The target is an AbiEi antitoxin, a transcriptional regulator from a bacterial type IV toxin-antitoxin system: MTYRDDLWDVAAGNHGVITTTEAEEAGVPAVEVRKLAQRGVLRRLAHGVYLHRQVPRDRFTDAAEAVATVGEDAFLDWDAVLSLYDLALVDPSVVRVGVTRRYRGSPRAHVRVTRRRPPPGDEDLTFHGGVRGLTINQALREALDRIPLERVAAAIEEARARGLLTVGEARSLKRDLEARQNGGHRGGR

The starting design is a 67-residue minibinder: SIFDDILNKLRDILGFLKLRLRKLKKSGDESEKVQKEMEELLKGIKTVLAISRGVRIAKAIYNAIFN

The two are predicted to dock like this:
């Protein structure tokens, strides 16, 4: 088994994206990753982050690159998740990536980093095709305060119909949406 | 497709296992045997994903040559 074969296995797990941390966990030293990038097998995306050139891009690749180039505590934020699933007609010009610690790096031009305070709970984070991100439930809940409510209503029903939300999640989101339509704020009368 | 959905669910499982394994190594809470078993599971999942990618790449090359 060569280092090249080991890196192929790593890339297969994340849409072609390889970090030096993941490479080292797989037994491939960072210097060998750099050598393969110099030889054109890999393309360097950022410090310690590479793309395998033979892996075709898919609908998760942009998201995988964005999260990996930001760091290990990074995840897709609400609008990036909705865009990934074509929900709520969200088409942001950048991939918004949340972090839980202070980010000191320089993100790629199409990546925007937001520190989430308070950080999302474990129940509000998941993996989307292996890419760390908010749950669709949490992304739609945050959309209630950011985009027109009729668009969120349509997205909730679409997500439920596609099996992307449980019945209980869809019901809870609709309840919160209706509260906003009927009273706007606290619903206290 | 159903095939792509299955691969992406395997990637999700890989993500959760990698997250768990990193926590275990950092804390030292579990035995070396458990950590090794988790590493073998990760390797198995990566192998399945790697084979599936090879099939997709071969199909893309064939289509580029003959279509």

The site on the target includes a helix bearing Trp8, Asp9, Ala12 and Gly13, a strand and loop from Thr126 to Gly130, and acidic residues such as Glu22, Glu25, Glu72 and Asp73. The binder's first helix makes most of the starting contacts, while its second rests against target Asp9, Ala12 and Val55. All structures and effects on binding here are computed by a prediction model, not measured.

## Trial 1: F16K

What does F16K, in the binder's first helix, do? Predicted binding is about the same. Binder Phe16 only grazes target Phe127, and lysine's long chain can lie against that ring, so there may be little to lose. The starting design remains the baseline.

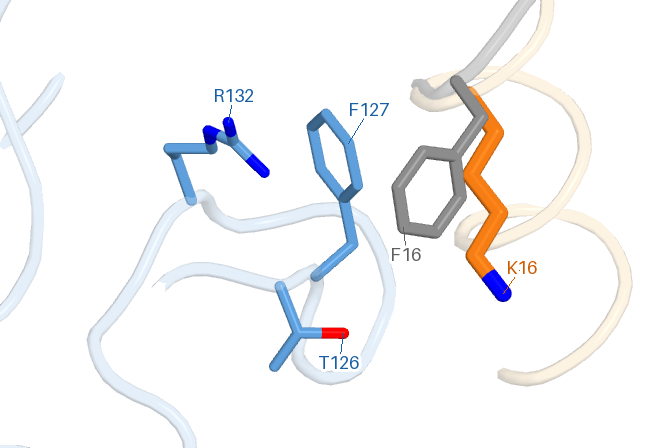
F16K with target Thr126, Phe127 and Arg132, showing the old side chain in gray, the new in orange and target residues in blue. Only one of the repeated predictions is pictured each time, with dashes for its possible hydrogen bonds; the discussion ignores those that don't recur across predictions.

## Trial 2: L49A

How does the second helix respond to L49A? The result is a large predicted gain. Binder Leu49 sits against target Ala12, whereas alanine only brushes Ala12 and Trp8. The binder shifts, bringing its Ile45 onto target Ala12 and Gly13, and its Arg11 into a hydrogen bond with target His15. Leucine's bulk may have been holding the helices apart. L49A joins the baseline.

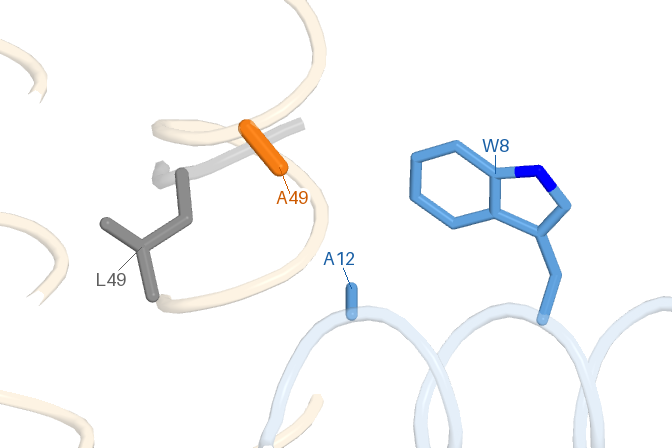
L49A with target Trp8 and Ala12, the old binder overlaid on the new pose.

## Trial 3: R11T

What follows from R11T in the first helix? The design is less likely to bind, by the model. Binder Arg11 hydrogen-bonds to target His15 and the Ala12 backbone, and pairs with target Asp58. Threonine, short and uncharged, touches only target Gly129 and Gly130 in a shifted pose. Losing that polar network probably accounts for the drop.

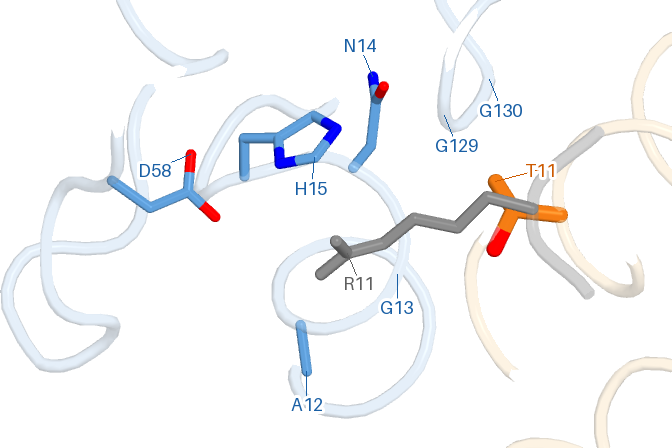
R11T with target Ala12, His15, Asp58, Gly129 and Gly130.

## Trial 4: K26A

Does K26A, late in the first helix, matter? The prediction hardly moves. Neither lysine nor alanine holds a lasting contact with the target, so the mutation seems to remove nothing the interface uses. The baseline keeps Lys26.

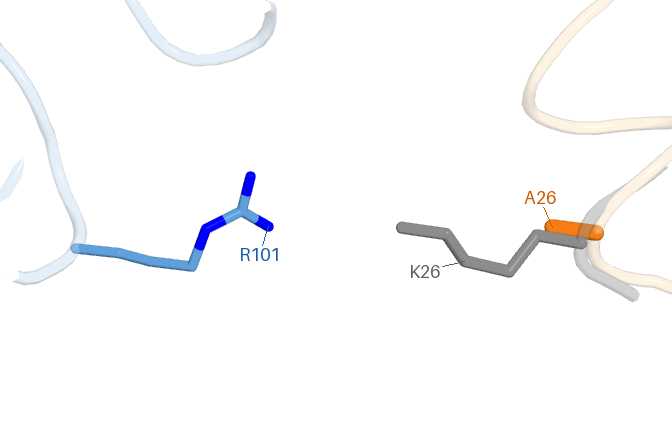
K26A with target Arg101.

## Trial 5: R22K

What happens when R22K exchanges one positive residue for another? Modelled binding stays level, and the baseline stands. Binder Arg22 forms a salt bridge with target Glu25, while lysine turns to target Glu72. Binder Lys25 takes over the Glu25 pairing, suggesting that this acidic surface allows charges to trade partners.

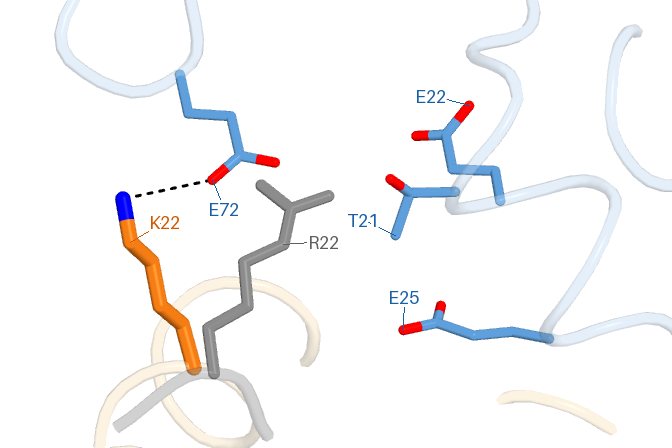
R22K with target Glu22, Glu25 and Glu72.

## Trial 6: D12V and L21K

How do D12V and L21K fare together in the first helix? They bring a large predicted loss. Valine keeps binder Asp12's contact with target Phe127, but its side chain cannot hydrogen-bond to the Gly129 and Gly130 backbone. Binder Lys21 makes a salt bridge with target Glu25, where leucine simply rested. The missing hydrogen bonds are the likelier cause, though neither mutation is tested alone.

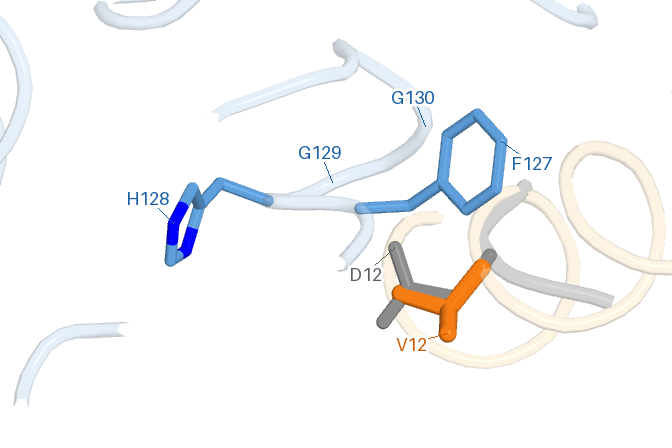
D12V with target Phe127, Gly129 and Gly130.

## Trial 7: N8A

What does trimming the first helix with N8A do? It makes no real difference to predicted binding. Binder Asn8 lies against target Gly129, and alanine meets target Phe60 instead. Binder Arg11 also loses its hydrogen bond to target His15, with no evident net cost. Asn8 stays.

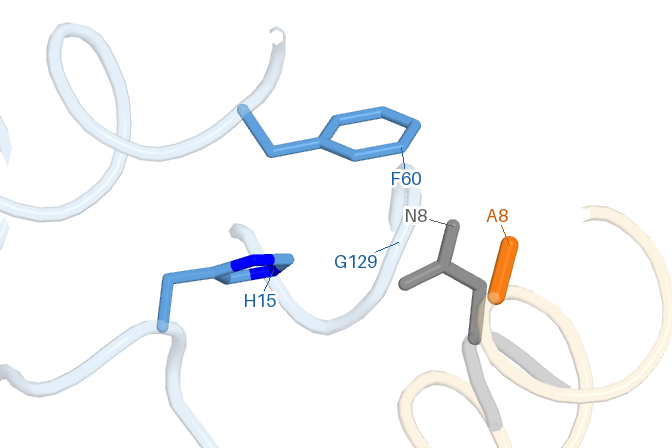
N8A with target His15, Phe60 and Gly129.

## Trial 8: K26R

Does the model distinguish arginine from lysine in K26R? Yes, it predicts a gain. Where lysine had no lasting partner, binder Arg26 forms salt bridges with target Glu72 and Asp73, despite the positive target Arg101 nearby. Arginine's longer reach and broad charged tip may achieve what lysine and alanine do not. The pose also shifts, pairing binder Arg53 and Arg56 with target Asp9. K26R is carried forward.

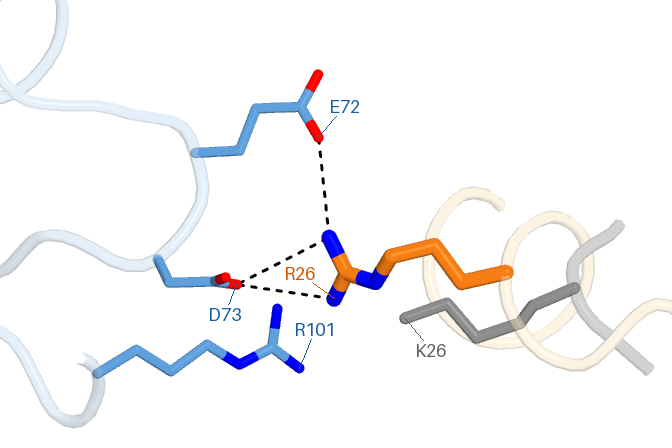
K26R with target Glu72, Asp73 and Arg101.

## Trial 9: N8H and R22A

What comes of combining N8H with R22A? By the model, the design is far less likely to bind. Binder His8 touches target Phe60 and Gly129 just as asparagine does. Binder Ala22, however, gives up salt bridges to target Glu22 and Glu25, and neighbouring Arg26 loses its own. This points to the lost charge, although a cost from histidine cannot be excluded.

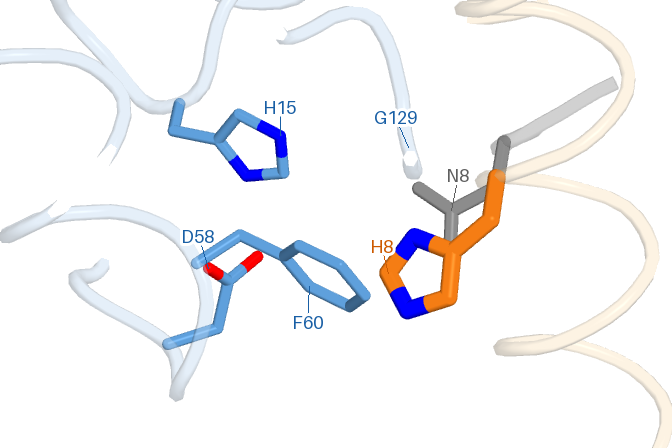
N8H with target His15, Asp58, Phe60 and Gly129.

## Trial 10: R11Q

How does a long, neutral side chain perform in R11Q? It gives a predicted loss. Binder Arg11 hydrogen-bonds to the target's Ala12 backbone and lies against Gly13, His15 and Gly129. Glutamine engages only target Gly13, through packing and a backbone hydrogen bond. As with threonine, arginine's reach or charge appears to be missed.

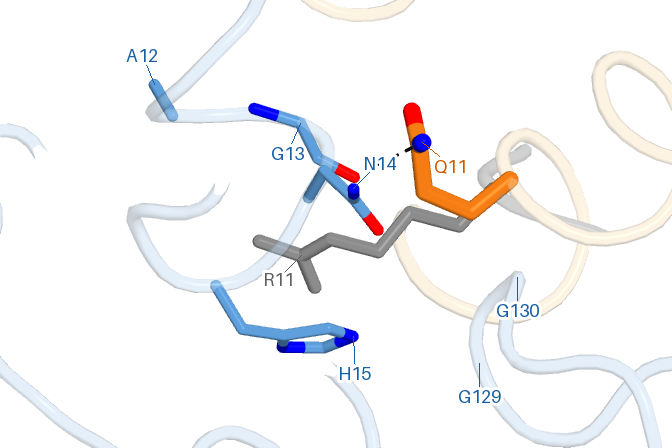
R11Q with target Ala12, Gly13, His15 and Gly129.

## Trial 11: G15H and K25H

What do G15H and K25H do to the first helix? Predicted binding is essentially unchanged, and neither is kept. Binder Gly15 skims target Phe127, while histidine contacts target Asn14, Phe127 and Gly130 and hydrogen-bonds to the Gly13 backbone. Binder His25 loses lysine's faint contact with target Glu25, and binder Arg26 lets go of target Asp73. The effects may cancel, or each may be small.

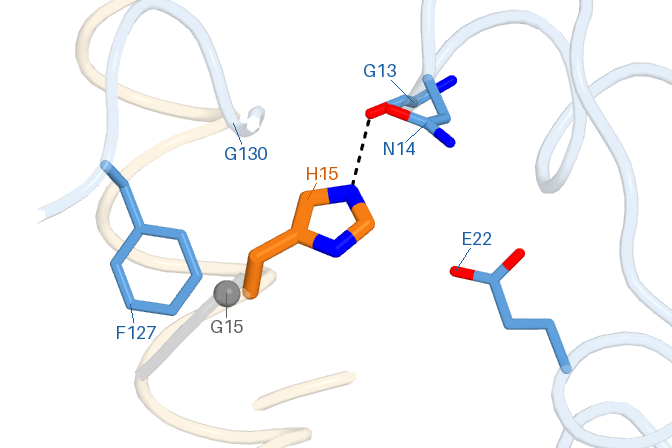
G15H with target Gly13, Asn14, Phe127 and Gly130.

## Trial 12: D12N and F16I

Where do D12N and F16I take the design? Binding becomes less likely, by the model. Both positions still touch target Phe127, and asparagine preserves the hydrogen bonds to target Gly129 and Gly130, so local contacts do not explain the result. A pose shift may contribute: binder Arg11 gains polar contacts, but salt bridges to target Glu25 and Asp9 break.

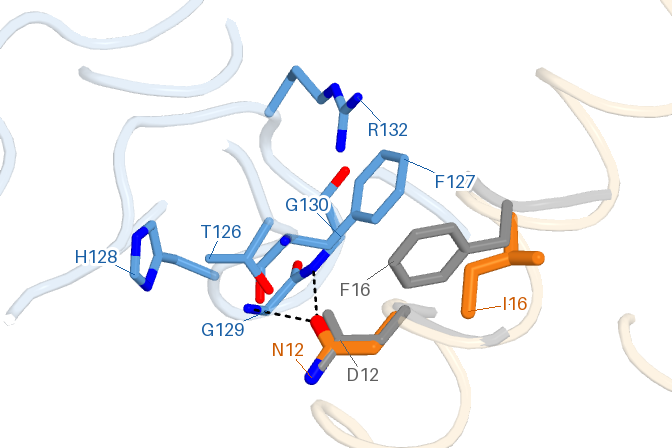
D12N and F16I with target Thr126, Phe127, Gly129 and Gly130.

## Trial 13: F16W and R56M

What about one mutation in each helix, F16W and R56M? Together they yield a predicted gain. The larger ring of binder Trp16 covers target Thr126 as well as Phe127. Binder Met56 gives up arginine's salt bridge with target Asp9, but keeps target Trp8 and Ala12 and adds Val55. Binder Arg11 also bonds with target His15 and Asp58. Broader nonpolar packing plausibly helps, though the credit cannot be divided. Both enter the baseline.

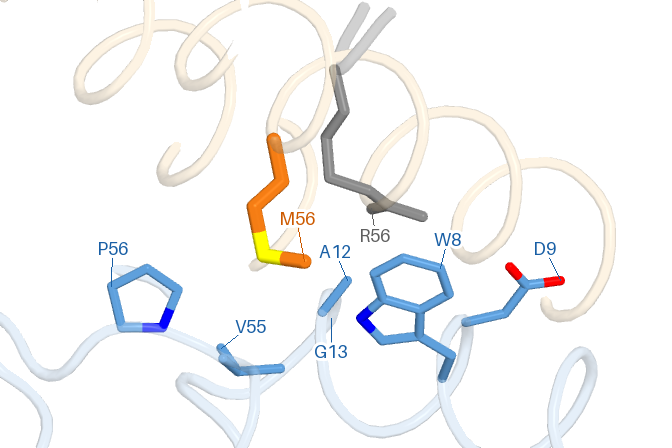
R56M with target Trp8, Asp9, Ala12 and Val55.

## Trial 14: M56D

How does the second helix take M56D? The model predicts a loss. Binder Met56 nestles against target Trp8, Ala12 and Val55, whereas aspartate finds no stable contact. A short, charged side chain probably suits this nonpolar patch poorly.

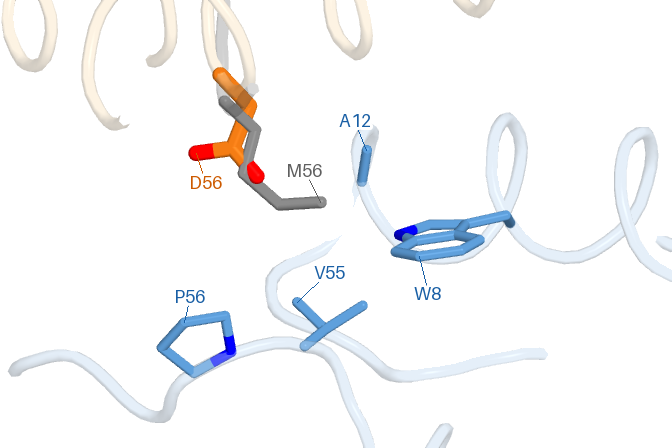
M56D with target Trp8, Ala12 and Val55.

## Trial 15: K18R and K46M

What results from K18R in the first helix and K46M in the second? The predicted loss is large. Binder Arg18 keeps lysine's salt bridge to target Glu22 and adds Glu25. Binder Met46 lies against target Asp9, Val10 and Ala26, where lysine only grazed Ala26. Yet the pose shifts, separating binder Leu14, Lys23 and Lys25 from target Gly13, Asp122 and Glu25, respectively. The new contacts may come at the expense of overall fit, and either mutation could be responsible.

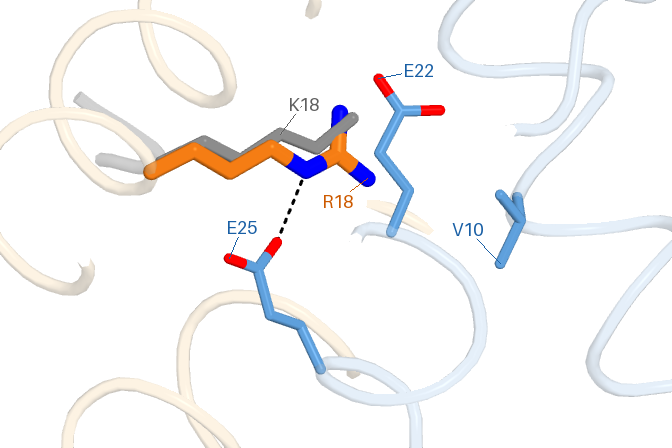
K18R with target Val10, Glu22 and Glu25.

## The final design

The best design carries F16W, K26R, L49A and R56M, and has a confidently modelled interface and a large predicted gain over the start: SIFDDILNKLRDILGWLKLRLRKLKRSGDESEKVQKEMEELLKGIKTVAAISRGVMIAKAIYNAIFN

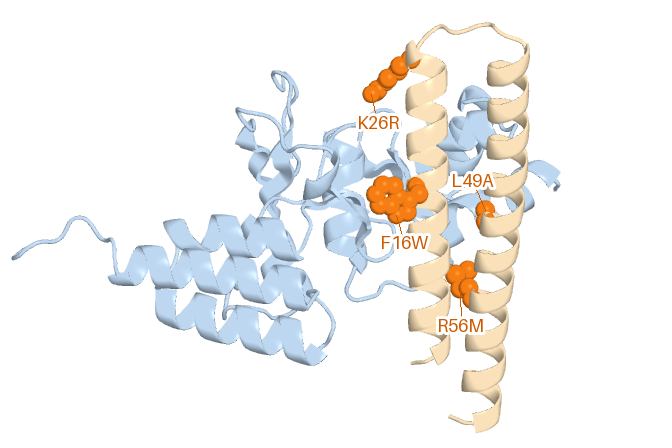
The final complex, with the target pale blue, the binder pale orange and the side chains changed from the start as orange spheres.

## What this target wants

On the binder's first helix, the predictions favor Arg11 reaching toward target Ala12, His15 and Asp58, and Asp12 bonding to the target backbone at Gly129 and Gly130. They also favor positive residues facing the target's acidic surface: arginine or lysine at binder position 22, and specifically arginine at 26.

On the second helix, they favor a small residue at 49 and a long one at 56 that can cover target Trp8, Ala12 and Val55. Methionine serves there, in combination with binder Trp16 over target Thr126 and Phe127.

The predictions argue against shorter, neutral residues at binder position 11, leucine's bulk at 49 and aspartate at 56. Paired mutations also caution against replacing binder Asp12, removing the charge at 22, or combining K18R with K46M. Extra contacts at one position need not improve predicted binding, so judge each mutation by the whole interface.